User: What surface does this minibinder cover on its target, an HD domain-containing protein?

Target: MGYDSTNDTNEHRKQVNKLLCDVRLDLRKRGVYHDLSKLGEPEKEIFDIVTPKLKALTYGSEEYRESLKEMGKALEHHYMKNRHHPEHFKNGIDDMSLLDVVEMLADWKAATLRHADGDIIKSLDINRKRFGISNQFYKILLNTINALGWR

Starting binder: ESEEEKSFIKVVKESKLLSEDDKKSLIKFIKDYQEEHGYVQSTEFIDEFMKYAEKLLKTSLAGYSKSEIQKILDSLLKNVKKVFIRNYLQS

Expert: It covers a mostly helical face. Binder helices 3 and 4 lie on a hydrophobic stretch that includes target Phe47, Tyr59, Tyr64, Leu68, Met71 and Leu75. Helices 1 and 2 reach a polar region around target Asp117 and Lys129. All structures and outcomes here are computed, so statements about binding describe modelled interface quality, untested by experiment.

User: How does E3F/Q34W/F84I/Q90Y fare?

Expert: It is a far poorer predicted binder than the start, with no reliable placement on the target. Binder Phe84 originally rests against target Phe47, Met71 and Leu75, and binder Gln90 hydrogen-bonds to target Arg114. Isoleucine may underfill that hydrophobic patch, but the new aromatics could also be responsible.

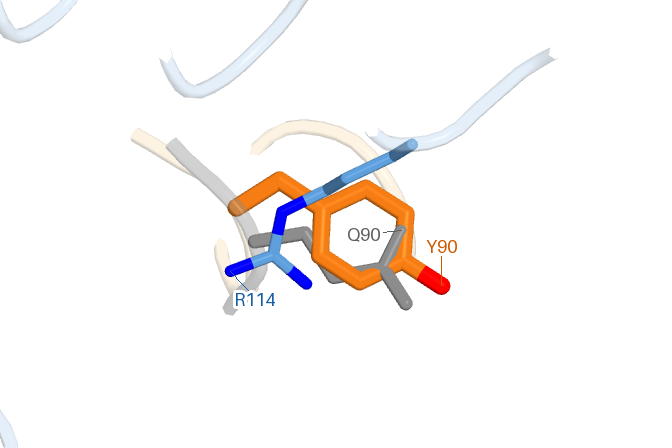
Q90Y beside target Arg114, with the old side chain gray, the new one orange and target residues blue. Here and below, any dashes link polar atoms that lie close in one sampled model; the discussion ignores those that don't recur across predictions.

User: What about E35Y/K51M/S91Y?

Expert: This variant is computed to be unfavorable, and its bound position is uncertain. Tyrosine cannot keep the salt bridge from binder Glu35 to target Lys129. Binder Ser91 holds target Lys38 through its backbone, so a ring there offers no obvious gain.

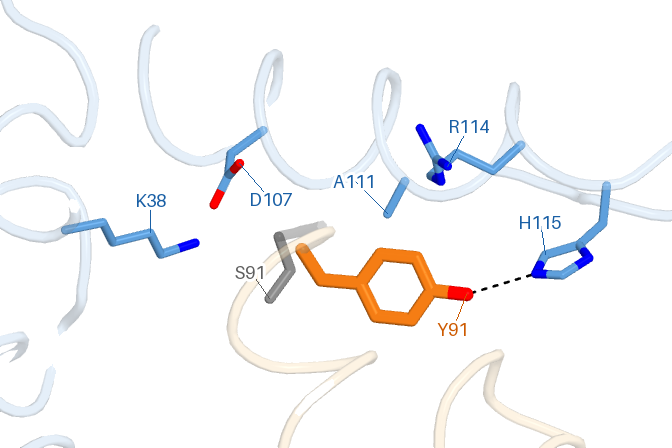
S91Y near target Lys38, Asp107 and Arg114.

User: And E4N/K51E/L73F?

Expert: Predicted binding is much poorer, with no dependable complex. Binder Glu4 and Lys51 only graze the target, whereas Leu73 in helix 4 leans on target Tyr59. Phenylalanine might crowd that ring, though the charge changes may matter too.

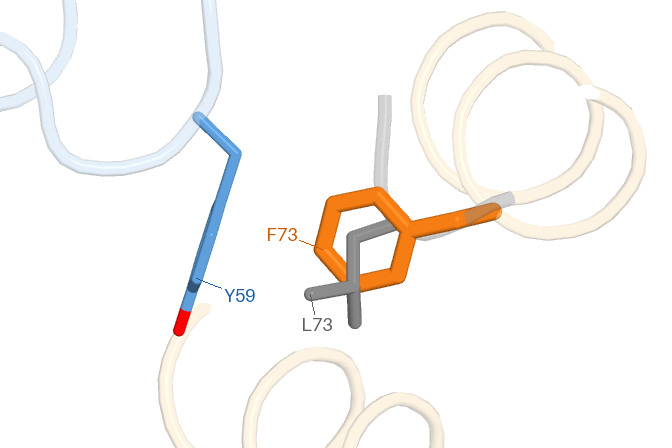
L73F next to target Tyr59.

User: What does E3S/M50V do?

Expert: The pair is computed to be unfavorable, leaving the new contacts uncertain. Binder Glu3 touches target Thr112, and binder Met50 lies against target Tyr59. Valine is shorter and less suited to a helix, which could loosen that contact.

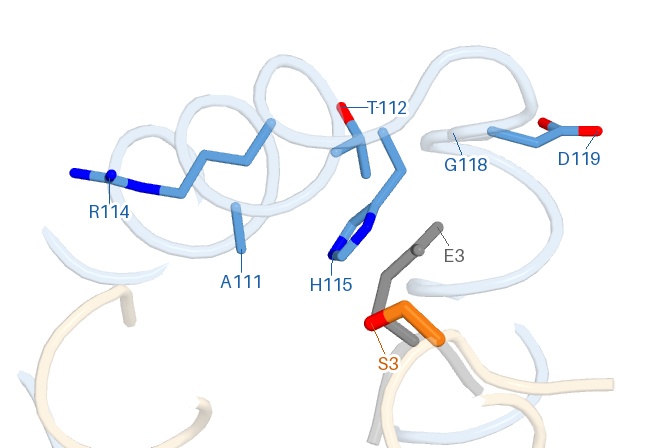
E3S near target Thr112, His115 and Asp119.

User: How about E3Y/D47H/Y88R?

Expert: It is a much poorer predicted binder and cannot be placed with confidence. Binder Tyr88 normally nestles among target Lys38, Phe47, Leu75 and His78, while binder Asp47 touches target Leu68. Charged arginine probably replaces the ring badly, although that swap is not isolated.

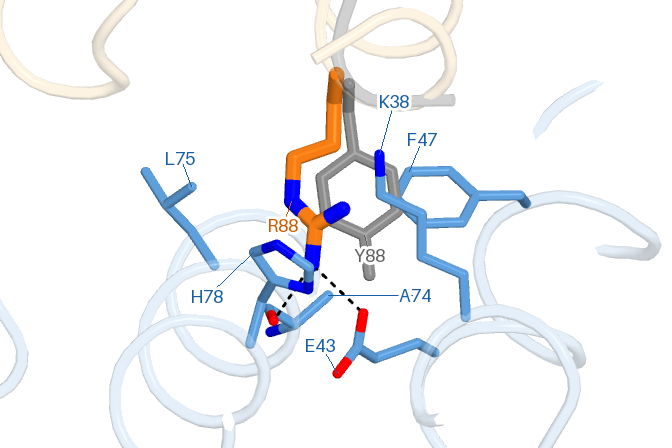
Y88R among target Lys38, Glu43, Phe47, Leu75 and His78.

User: What happens with T43P/Y88F/Q90N?

Expert: This is a better predicted binder and replaces the start as the running best. Binder Phe88 keeps the ring's packing without the hydrogen bond to target Glu43, suggesting the hydroxyl is dispensable. In helix 3, Pro43 retains threonine's contacts with target Leu68 and Met71 and adds Leu75. Binder Asn90 still touches target Arg114 but lacks glutamine's hydrogen bond.

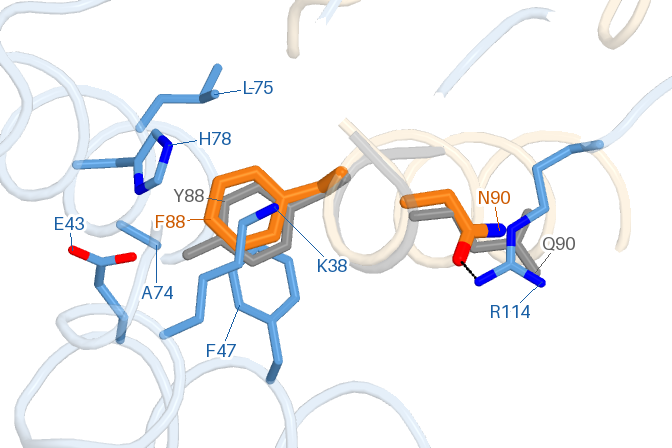
Y88F/Q90N with target Glu43, Phe47, His78 and Arg114.

User: And E3Y/S7H/N90Q on that design?

Expert: The combination is computed to be unfavorable. Binder Tyr3 meets target His115, giving up glutamate's contact with target Thr112 and hydrogen bond to the Asp119 backbone. Binder His7 finds no lasting partner, and Gln90 stays on target Arg114. Binder Lys6 loses its bond to the target Asp117 backbone, so helix 1 may be less well anchored.

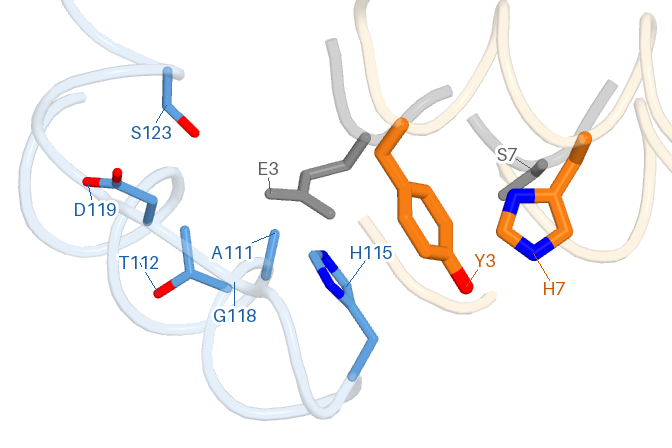
E3Y/S7H near target Thr112, His115 and Asp119.

User: What about Y39D/D74N?

Expert: These swaps are computed to be favorable, and both carry forward. In a binder loop, Asp39 keeps tyrosine's contact with target Arg130 and adds a salt bridge, a plausible source of the gain. Binder Asn74 preserves the hydrogen bond to the target Tyr59 backbone, though contact with target Thr58 drops away.

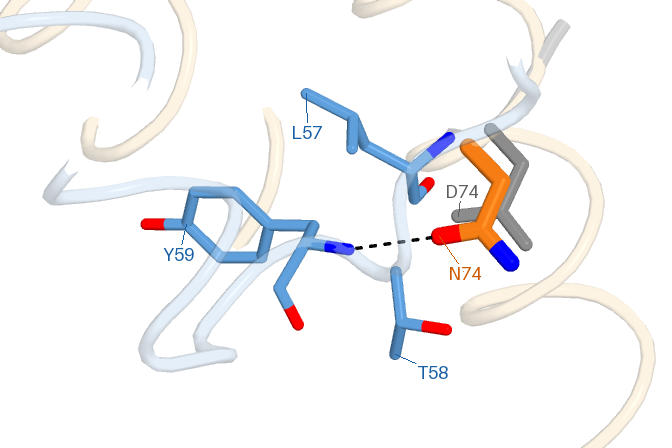
D74N beside target Leu57, Thr58 and Tyr59.

User: How does D39S/E54M compare?

Expert: It is a far poorer predicted binder. Binder Ser39 still touches target Arg130 without the salt bridge, and binder Met54 touches target Tyr59 without glutamate's hydrogen bond. Contact alone seems insufficient at one or both sites.

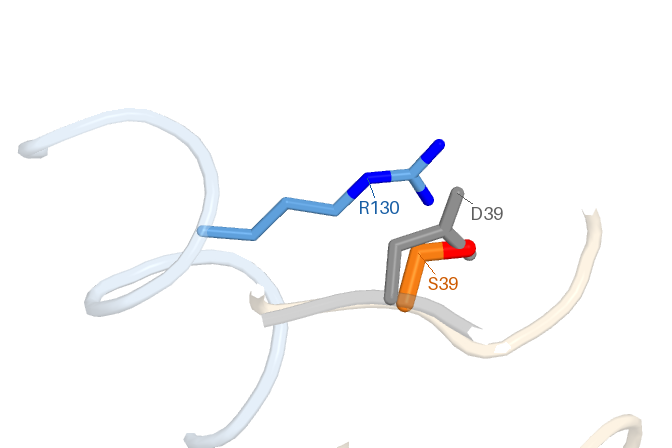
D39S next to target Arg130.

User: What does K13E/H37G/L77A do?

Expert: It gives a better predicted binder, the new running best. In helix 4, Leu77 touches target Leu57 and Tyr64, whereas Ala77 sits against Tyr59 and Tyr64. A small side chain may fit more comfortably by those rings. Binder Gly37 just brushes target Arg130 and binder Glu13 has no stable contact, but either could contribute.

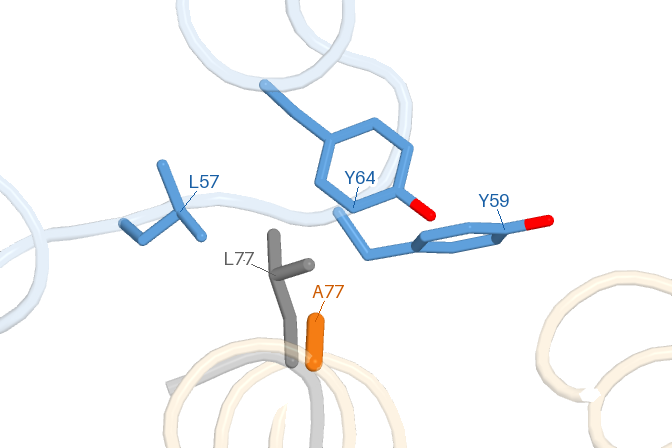
L77A among target Leu57, Tyr59 and Tyr64.

User: And E3T/K6R/I85S?

Expert: That set is computed to be strongly unfavorable. Binder Thr3 lacks glutamate's hydrogen bonds to target His115 and Asp119. Binder Arg6 keeps the salt bridge to target Asp117 but not the bond to its backbone. Binder Ser85 loses target Thr51 and puts a polar group against Phe47, probably a poor match.

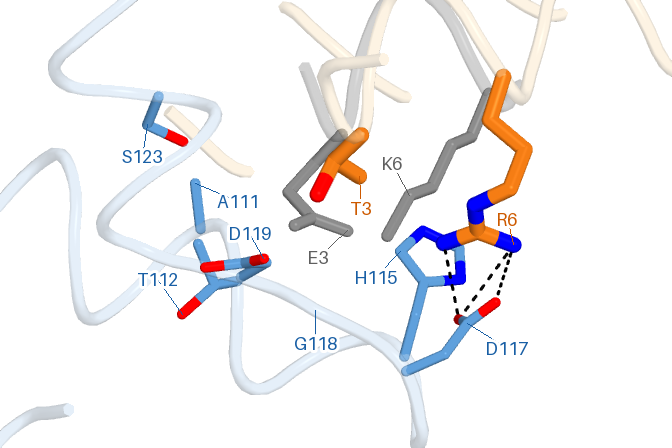
E3T/K6R near target His115, Asp117 and Asp119.

User: How about E5D/K78E/F84N?

Expert: Predicted binding is far poorer, and no trustworthy arrangement emerges. In the running best, binder Lys78 lies on target Leu54, and binder Phe84 covers target Phe47, Met71 and Leu75. Small, polar asparagine is unlikely to cover that greasy surface well.

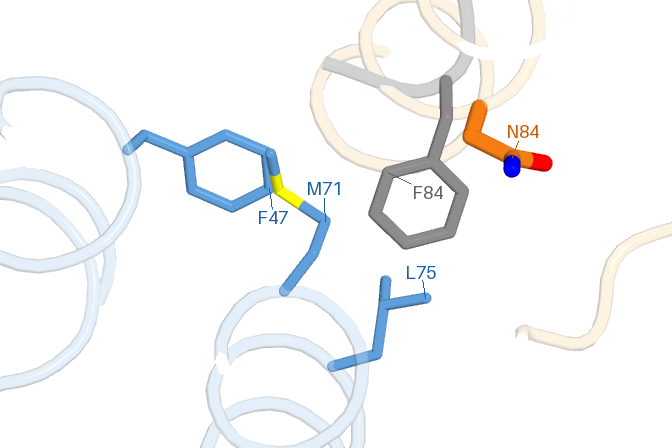
F84N facing target Phe47, Met71 and Leu75.

User: What happens with E3M/F84E/F88N?

Expert: The variant is computed to be highly unfavorable, with its placement unresolved. It removes both helix 4 rings that meet target Phe47 and Leu75, and burying polar groups there would probably be costly. Binder Met3 also lacks glutamate's hydrogen-bonding group.

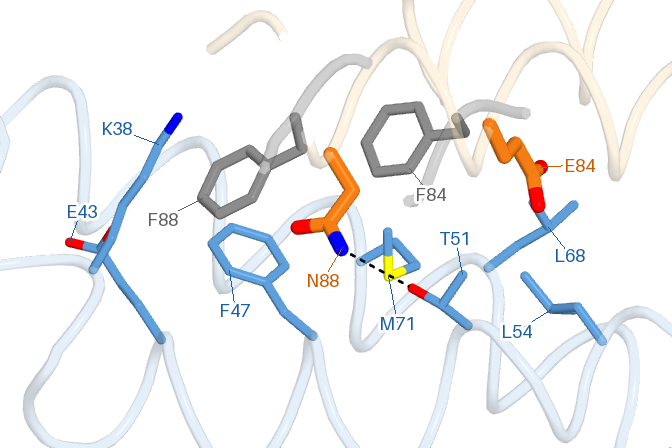
F84E/F88N with target Lys38, Phe47 and Met71.

User: And K78F/N90W?

Expert: This one is a poorer predicted binder. Binder Phe78 keeps target Leu54 and adds Lys55, while binder Trp90 stays on target Arg114. Binder Lys81 loses touch with target Leu57, but the contacts do not clearly explain the result.

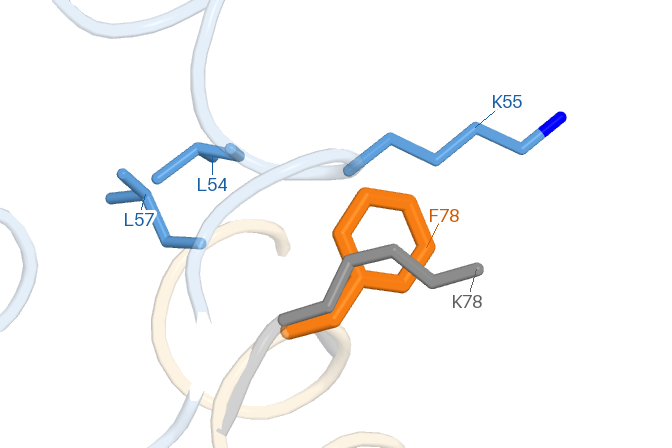
K78F beside target Leu54, Lys55 and Leu57.

User: What about M50L/I85F/F88Y/S91E?

Expert: Together they are computed to be very unfavorable. Binder Leu50 adds target Tyr64, binder Tyr88 regains the bond to target Glu43, and binder Glu91 keeps its backbone bond. Binder Phe85 trades target Thr51 for Val50 and Met71. However, binder Phe84 loses target Phe47, and binder Pro43 loses target Leu68 and Gly72, so added bulk may disturb neighboring packing.

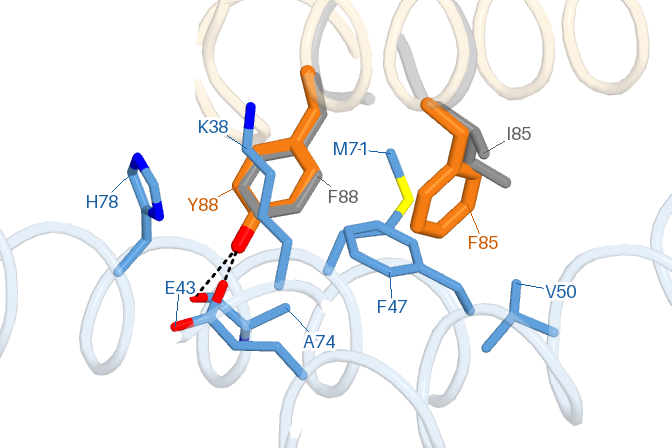
I85F/F88Y among target Glu43, Phe47, Val50 and Met71.

User: How does E3N/A77L/N87E fare?

Expert: It is a much poorer predicted binder, and it shifts on the target. Binder Asn3 has no steady partner, Glu87 lacks asparagine's hydrogen bond to target Arg114, and binder Lys6 loses its salt bridge to target Asp117. Binder Leu77 adds target Thr58 and might push helix 4 aside, though any of the swaps could cause the shift.

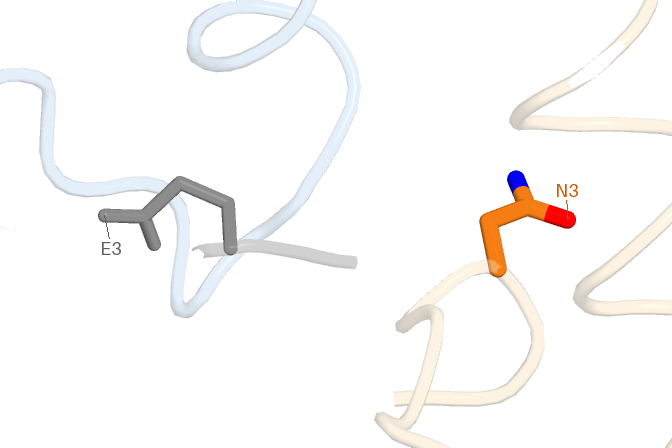
E3N, with the old binder overlaid on the new pose and no target residue near enough to draw.

User: And E3H/Q34E/K78A/K81M?

Expert: This variant is computed to be favorable and becomes the running best. Binder Met81 keeps lysine's contacts with target Leu54, Leu57, Tyr64, Leu68 and Met71 while shedding hydrogen bonds to Ser67 and the Tyr64 backbone. An uncharged chain plausibly suits that hydrophobic pocket, though the credit cannot be separated. Binder His3 hydrogen-bonds to target His115, binder Glu34 stays on target Ile126, and binder Ala78 largely withdraws from target Leu54.

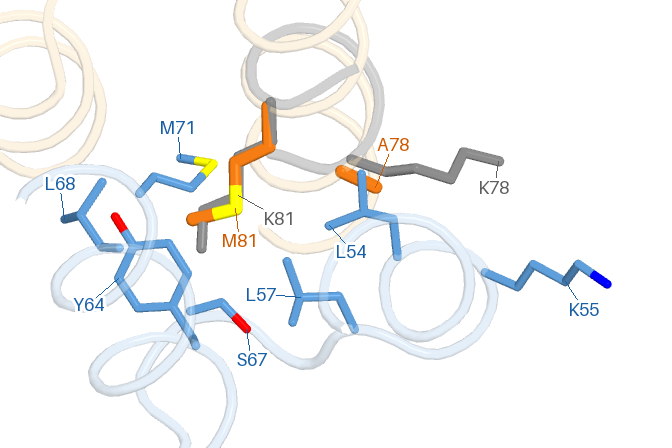
K78A/K81M with target Leu54, Leu57, Tyr64, Leu68 and Met71.

User: Which design is best overall?

Expert: The one carrying E3H/K13E/Q34E/H37G/Y39D/T43P/D74N/L77A/K78A/K81M/Y88F/Q90N. It is a far better predicted binder than the start, with a confidently modelled interface.

Its sequence: ESHEEKSFIKVVEESKLLSEDDKKSLIKFIKDYEEEGGDVQSPEFIDEFMKYAEKLLKTSLAGYSKSEIQKILNSLAANVMKVFIRNFLNS

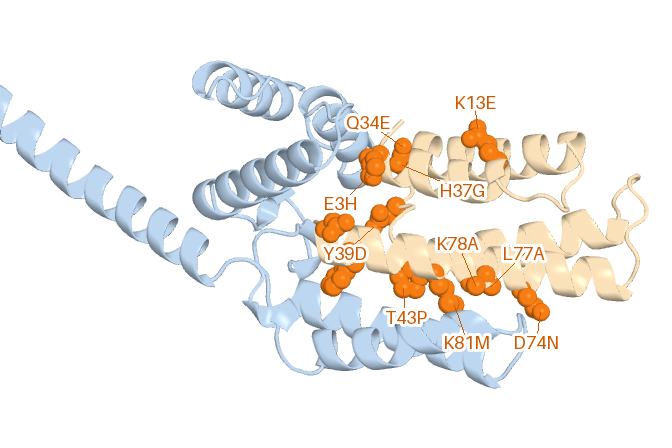
The whole final complex, with the target pale blue, the binder pale orange and side chains that differ from the start as orange spheres.

User: So what does this target want from a binder?

Expert: The predictions favor a closely fitted hydrophobic face on binder helix 4: small Ala77 by target Tyr59 and Tyr64, uncharged Met81 in the leucine-rich pocket, and binder Phe84, Ile85 and Phe88 around target Phe47. Helix 3 supports it, with Pro43 on target Leu68 and binder Met50 on target Tyr59.

Around that core, they favor matched polar partners. Binder Asp39, Glu35 and Lys6 pair with target Arg130, Lys129 and Asp117 respectively. Binder Glu54 and Asn74 hydrogen-bond to target Tyr59, and binder His3 to target His115.

They disfavor variants that put small polar or charged side chains at binder positions 84, 85 or 88, strip the acids at 39 and 54, or add large aromatics at the rim. Because every variant combines swaps, these preferences for individual positions remain inferences.